The starting design is a 126-residue nanobody modelled against S-adenosylmethionine decarboxylase proenzyme from Pseudomonadota. Its CDR3 runs along a target strand, pairing backbone to backbone, while CDR1, CDR2 and a framework lysine meet a neighbouring helix. All structures and effects described here are computed predictions, and real binding may differ.

Target sequence: MMQGAYSPGTHVILDFWDAVGLADFSFIASAMRDAARACSATVLDIRLHQFGGEGGVTGVALLAESHISIHTWPEMGYAALDVFMCGACDAQKAIEPLTHAFKPARHNITILTRGDV

Starting design: QVQLQESGGGLVMTGGSLRLSCAVSGRTFILAAYAWFRQAPGKEREFVSGMSTLDSSTYSADSVKDRFTISRDKTKNTVYLQMNSLKPEDTAVYYCAAQTYTGSYRRGDFSNMDYWGQGTQVTVSS

Structure prediction before any mutation:
């Protein structure tokens, strides 16, 4: 039996439609921190920027194990997220807490293996 | 990656009650939905009841609405179907099914299930 080739990580790409909380800066930061916790990842920093008072939010959670990113369009109810994890972390464990937090009525989720042969 | 095992089927009298269990194992955190389907001899498999893990909302076919209730015990990784006021037309093999988060998902849409159990027989006698 052969182990698979060396792979540095798993990348989860999430599209959320009709989602909630997309203009709530502190809620988004909390959701990203909760997602990292679910993956047993170590948060180094969270940097978010909000465009105009009630505008969309863009940003990243920097992790020892990689990152989580987000960009929201509250006016469209749309959020684009990605979760990249390496090592012992499992990025797929972020799917449930992110989905429960943002409550999209529709989503598309793609999971990629990064660095595989 | 995910396995489903139904239990709790059997023979029951008209008007009786029965609770089906579905033990879920493997990578359960990737699942967006659970559902129960049933198939009577010579008929197509039909939707009975389903739930979203996203918001815990539940859905039931009109023929079982108000009589059947789907629920989940997350700590035991078990999905249930509580069946009350059973009728002879409820006689079927009941299947537990699950759908992953991956790909396209719409809340309340149970038409694309990824994992299926082997089924448990429910027989309702007069």
């Amino acid at each position: 039996m052969m182990q698979g080739a060396y792979s540095p990580g798993t990348h989860v790409i999430l599209d959320f439609w009709d989602a909630v909380g997309l203009a709530d800066f502190s809620f988004i930061a909390s959701a990203m921190r909760d997602a990292a916790r679910a993956c047993s990842a170590t948060v180094l920093d969270i940097r978010l920027h909000q465009f105009g008072g009630e505008g969309g939010v863009t940003g990243v959670a920097l992790l020892a194990e990689s990152h989580i990113s987000i960009h929201t369009w509250p006016e469209m109810g749309y959020a684009a997220l990605d979760v990249f994890m390496c090592g012992a972390c499992d990025a797929q464990k972020a799917i449930e807490p992110l989905t429960h937090a943002f409550k999209p009525a529709r989503h598309n989720i793609t999971i990629l293996t990064r660095g595989d042969v | 990656q995910v396995q489903l095992q139904e239990s709790g089927g059997g023979l029951v009298m008209t008007g009786g009650s029965l609770r089906l269990s579905c033990a879920v194992s493997g990578r359960t955190f990737i699942l967006a939905a659970y559902a129960w389907f049933r198939q009577a001899p010579g008929k197509e498999r039909e939707f009975v009841s389903g739930m979203s893990t996203l918001d815990s909302s539940t859905y039931s076919a009109d023929s079982v609405k108000d009589r059947f209730t789907i629920s989940r015990d997350k700590t035991k990784n078990t999905v249930y179907l509580q069946m009350n006021s059973l009728k002879p037309e409820d006689t079927a093999v009941y299947y537990c099914a699950a759908q992953t988060y991956t790909g396209s998902y719409r809340r309340g849409d149970f038409s694309n299930m990824d994992y299926w159990g082997q089924g448990t027989q429910v027989t309702v006698s007069s």

Numbering is sequential along each chain, not by an antibody scheme, and residues belong to the binder unless marked as the target's. Each round makes its swaps in the reference, the best design so far.

## Round 1: T102M and G103T

Suppose T102M and G103T are introduced into CDR3. What happens to binding?

Prediction: Binding decreases sharply. In the reference, T102 rests against target I111, and G103 forms a backbone hydrogen bond with target I109. The variant cannot be placed reliably. Larger side chains may crowd the strand pairing, but neither swap can be blamed individually. Both are dropped.

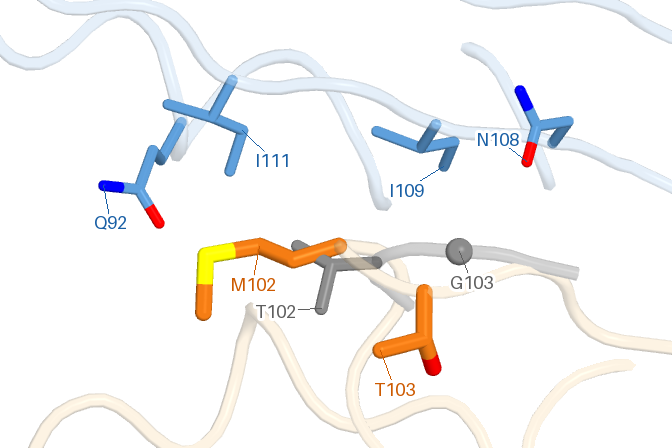
T102M and G103T near target N108, I109 and I111, with old side chains gray, new ones orange and target residues blue. Here and below, any dashes link polar atoms that lie close in one sampled model; the text follows the consensus of the predictions, so the two can differ.

## Round 2: L54V

With L54V in CDR2, is binding tightened or loosened?

Prediction: Tightened, by the look of it. L54 lies against target T99 and P104, whereas valine keeps only the T99 contact. A shorter hydrophobic side chain may fit more easily at the helix's end, though the contacts do not explain the gain. L54V enters the reference.

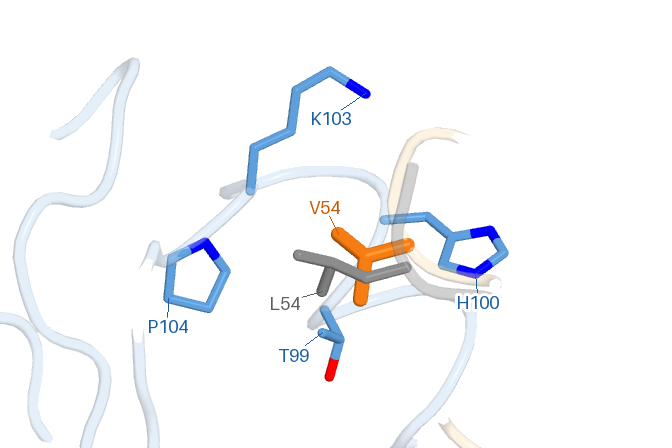
L54V beside target T99, H100, K103 and P104.

## Round 3: F29D

In the model, does F29D in CDR1 tighten or loosen the complex?

Prediction: Neither; the modelled complex is about as tight. F29 leans on target Q92 and K93, while aspartate only grazes these and target E96. The ring's contact with this polar helix face seems to be worth little. The reference keeps F29.

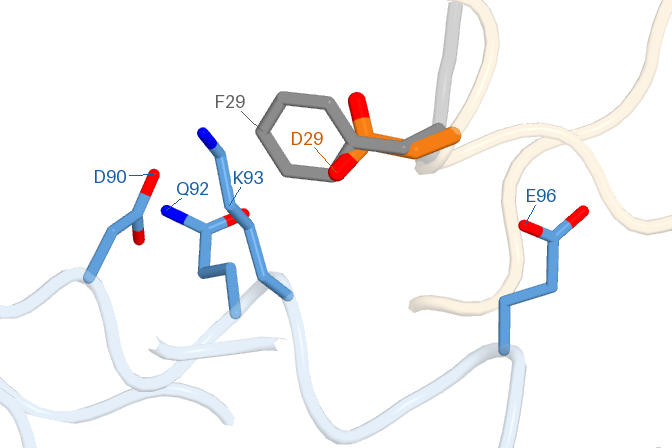
F29D beside target D90, Q92, K93 and E96.

## Round 4: F29K and Y105E

Would you expect F29K with Y105E to loosen the binder's hold?

Prediction: Yes, greatly. Beforehand, F29 touches target Q92 and K93, and Y105 in CDR3 both rests on target H107 and pairs with its backbone. Afterwards, no dependable arrangement emerges. Lysine might be repelled by target K93, or glutamate might be poorly suited to the paired strand, but the effects cannot be separated. Neither swap is kept.

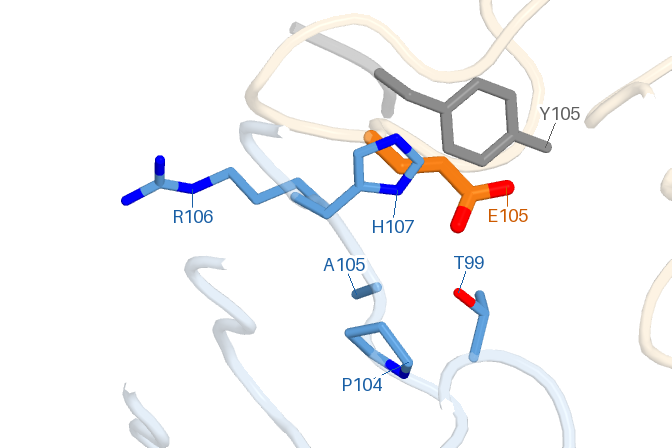
Y105E, laid onto the earlier design's pose, near target A105, R106 and H107.

## Round 5: R107W

Suppose R107W goes into CDR3. What happens to binding?

Prediction: Binding falls steeply. R107 hydrogen-bonds to the backbone of target K103 and P104, and also pairs with and lies against target A105. With tryptophan, the binder's placement is uncertain. A rigid, bulky ring probably cannot reproduce arginine's bonds to this loop. R107 stays.

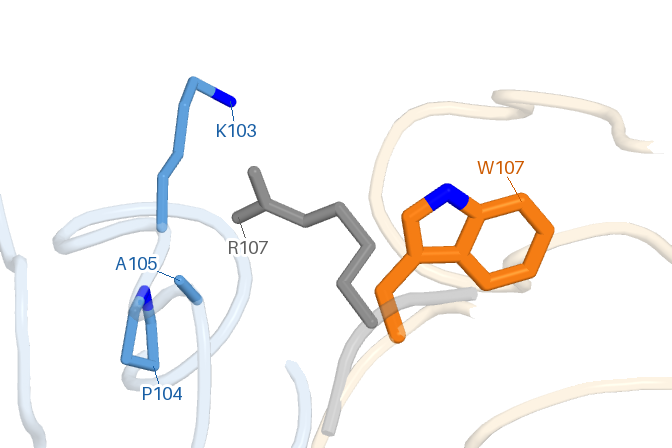
R107W, laid onto the earlier design's pose, beside target K103, P104 and A105.

## Round 6: Y101T

With Y101T in CDR3, is binding tightened or loosened?

Prediction: Much loosened, it appears. Y101 bridges helix and strand, touching target I95, E96, T99, H107 and I109, with a hydrogen bond to target H100 and a backbone one to target H107. The variant finds no convincing position. Threonine is plausibly too small and polar to cover the target's two isoleucines. The swap is discarded.

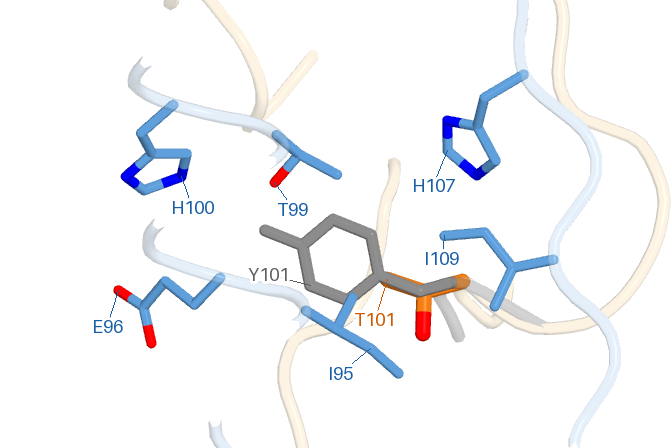
Y101T among target I95, E96, T99, H100, H107 and I109.

## Round 7: R107E

In the model, does R107E tighten or loosen the complex?

Prediction: It loosens the complex severely, leaving no trustworthy pose. Arginine donates hydrogen bonds to the backbone of target K103 and P104. Glutamate's side chain cannot, and would likely bring negative charge up to carbonyl oxygens. The reference is unchanged.

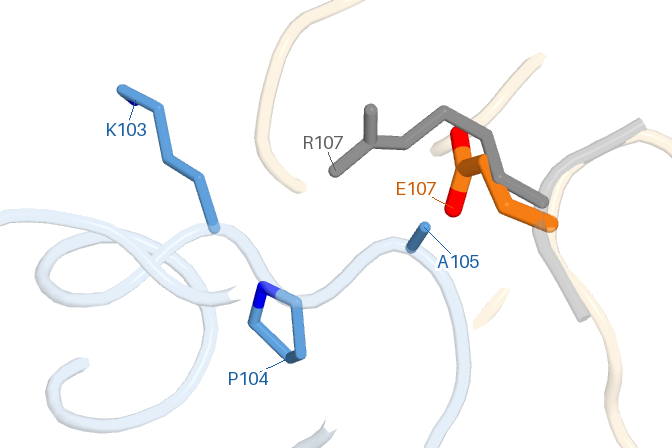
R107E, laid onto the earlier design's pose, near target K103, P104 and A105.

## Round 8: Y105G

Would you expect Y105G to loosen the binder's hold?

Prediction: No, it tightens it. Glycine preserves the backbone bond with target H107, although both position 105 and Y101 stop packing against that histidine. The backbone seems to be what matters here, and removing the ring may let the strands settle together. Y105G is carried forward.

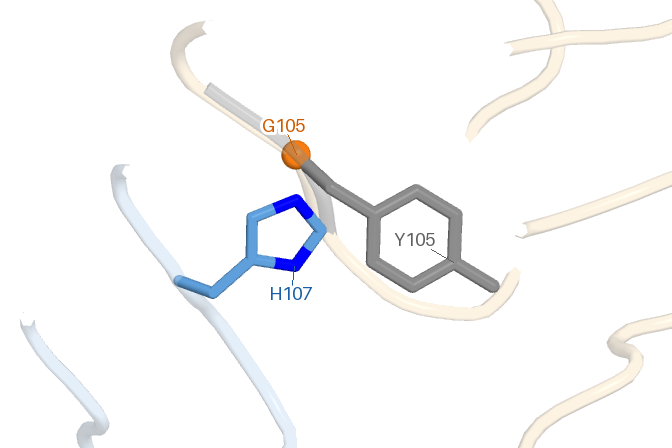
Y105G beside target H107.

## Round 9: Y101I

Suppose Y101I is introduced. What happens to binding?

Prediction: Binding stays roughly put. Isoleucine gives up target E96, T99 and H100, but still covers target I95 and I109 and adds packing to its backbone bond with target H107. Elsewhere, R27 gains a hydrogen bond to target Q92, K74 a salt bridge with target E96, and T102 contact with target I111. The gains apparently offset the losses, with isoleucine supplying hydrophobic bulk that threonine lacks. The reference keeps Y101.

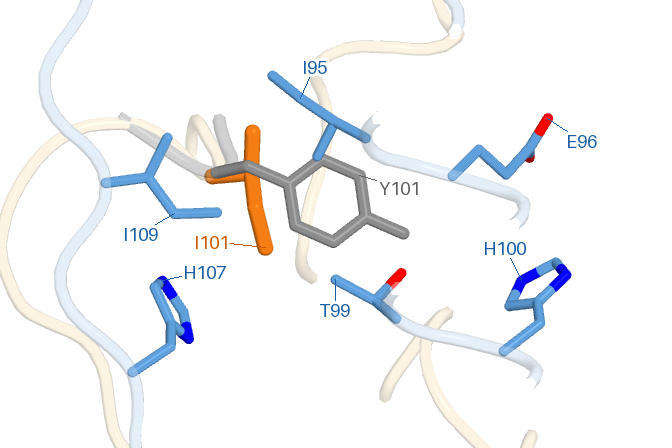
Y101I among target I95, E96, T99, H100, H107 and I109.

## Round 10: R107K

With R107K, is binding tightened or loosened?

Prediction: Loosened a great deal, by the look of it. Lysine retains the backbone pairing with target A105 but loses the bonds to target K103 and P104, and Y101 loses its bond to target H100. Positive charge alone seems insufficient: all three replacements point to a need for arginine's forked group of hydrogen-bond donors. R107 remains.

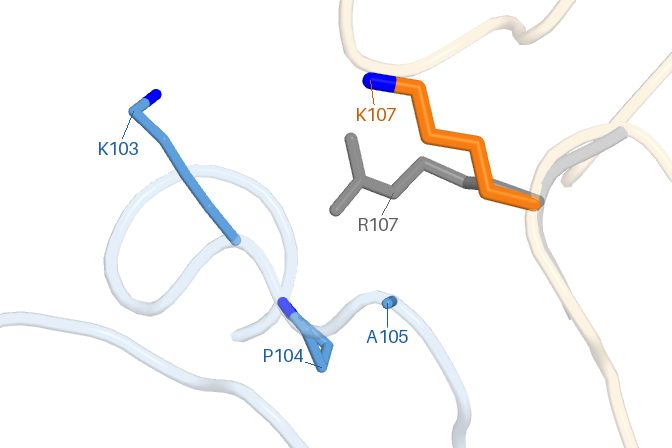
R107K beside target K103, P104 and A105.

## Round 11: T53Q

In the model, does T53Q in CDR2 tighten or loosen the complex?

Prediction: Neither to any clear degree. T53 has a backbone hydrogen bond with target H100, whereas glutamine merely brushes target E96 and H100. Meanwhile, Y101 shifts its hydrogen bond from target H100 to T99. These polar contacts may be minor or interchangeable. T53 is retained.

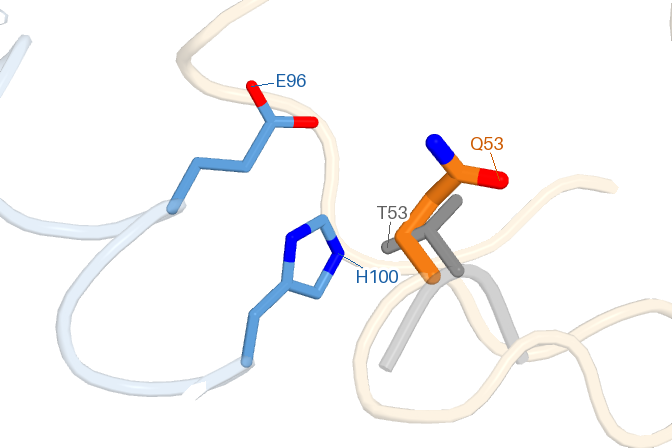
T53Q near target E96 and H100.

## Round 12: F29D and Y101I

Would you expect F29D with Y101I to loosen the binder's hold?

Prediction: No, together they tighten it. I101 again trades tyrosine's wider contacts for packing against target I95, H107 and I109, and T102 picks up target I111. D29 loses the ring's contacts with target Q92 and K93 and sits near the like-charged target D90. Each swap alone is about neutral, although F29D was tried before Y105G, and the contacts do not readily explain the joint gain. Both enter the reference.

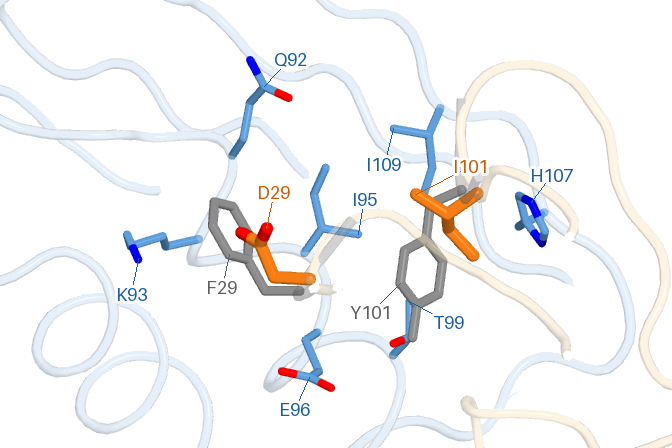
Y101I and F29D with target Q92, K93, I95, H107 and I109.

## Round 13: I30L

Suppose I30L goes into CDR1. What happens to binding?

Prediction: Binding increases. I30 scarcely reaches target Q92 and I95, whereas leucine settles against target Q92, and neighbouring D29 now rests on target E96. Branching farther from the backbone probably fits the helix surface better. I30L is kept.

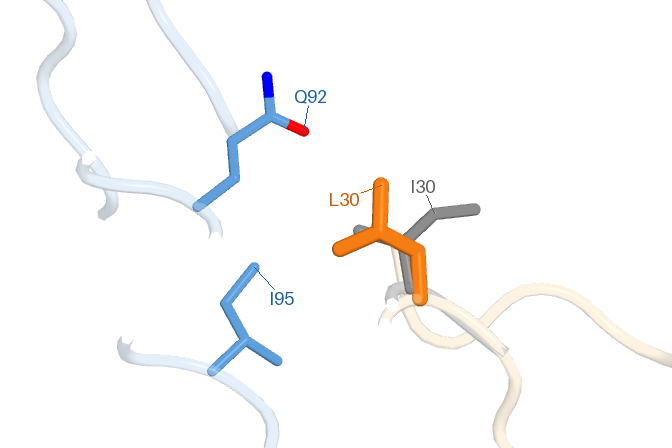
I30L beside target Q92 and I95.

## Round 14: R27F

With R27F in CDR1, is binding tightened or loosened?

Prediction: Greatly loosened, it seems. The salt bridge from R27 to target D90 disappears, and phenylalanine finds no lasting partner. D29 gains a salt bridge with target K93, but its packing against target E96 gives way to a close approach of like charges. Losing arginine's charge pair is the likeliest cause. R27 stays.

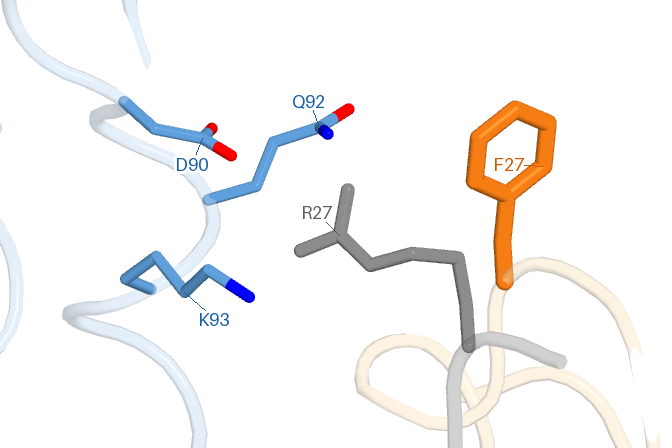
R27F near target D90, Q92 and K93.

## Round 15: G105Y

In the model, does G105Y tighten or loosen the complex?

Prediction: It loosens the complex. The restored tyrosine keeps the backbone bond and lies against target H107 again, while I101 loses that histidine and picks up target T99. As in round 8, glycine is favored, perhaps because the ring hinders how CDR3 seats. G105 is retained.

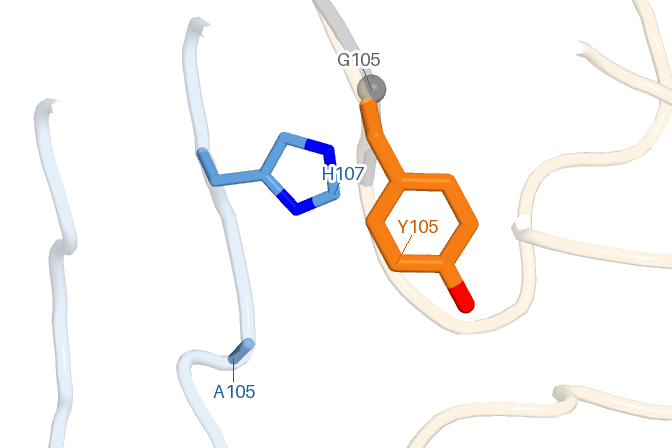
G105Y beside target A105 and H107.

## What the target wants

The best design carries F29D, I30L, L54V, Y101I and Y105G. It is predicted to be far better than the start, with a confidently modelled interface.

Final design: QVQLQESGGGLVMTGGSLRLSCAVSGRTDLLAAYAWFRQAPGKEREFVSGMSTVDSSTYSADSVKDRFTISRDKTKNTVYLQMNSLKPEDTAVYYCAAQTITGSGRRGDFSNMDYWGQGTQVTVSS

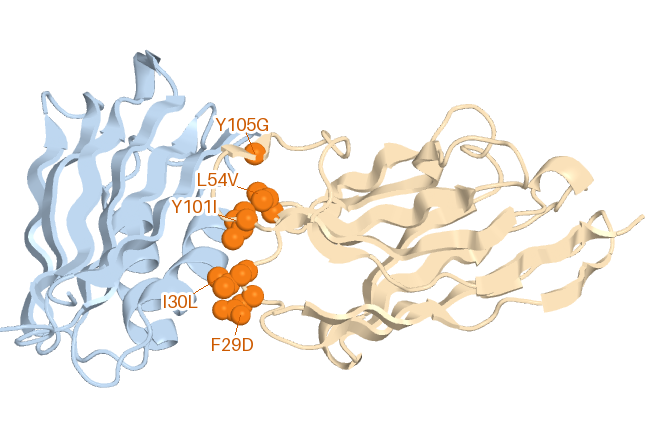
The final complex, with the target pale blue, the binder pale orange and side chains that differ from the start as orange spheres.

The predictions favor a CDR3 that pairs with the target strand: G103, G105 and R107 bond to the backbone of target I109, H107 and A105, respectively, while S104 bonds to target N108 and T102 covers target I111. Position 107 calls for arginine, and position 105 does best with glycine. Position 101 needs a substantial hydrophobic side chain over target I95 and I109, with isoleucine preferred when accompanied by D29.

Around the helix, the predictions favor leucine at 30 against target Q92 and valine at 54 against target T99. Salt bridges join R27 to target D90 and K74 to target E96, although K74 itself is never swapped. Positions 29 and 53 tolerate some change.

The predictions argue against replacing R107, even with lysine, trading R27 for phenylalanine, or shrinking position 101 to threonine. They also disfavor T102M with G103T and F29K with Y105E, each judged only as a pair.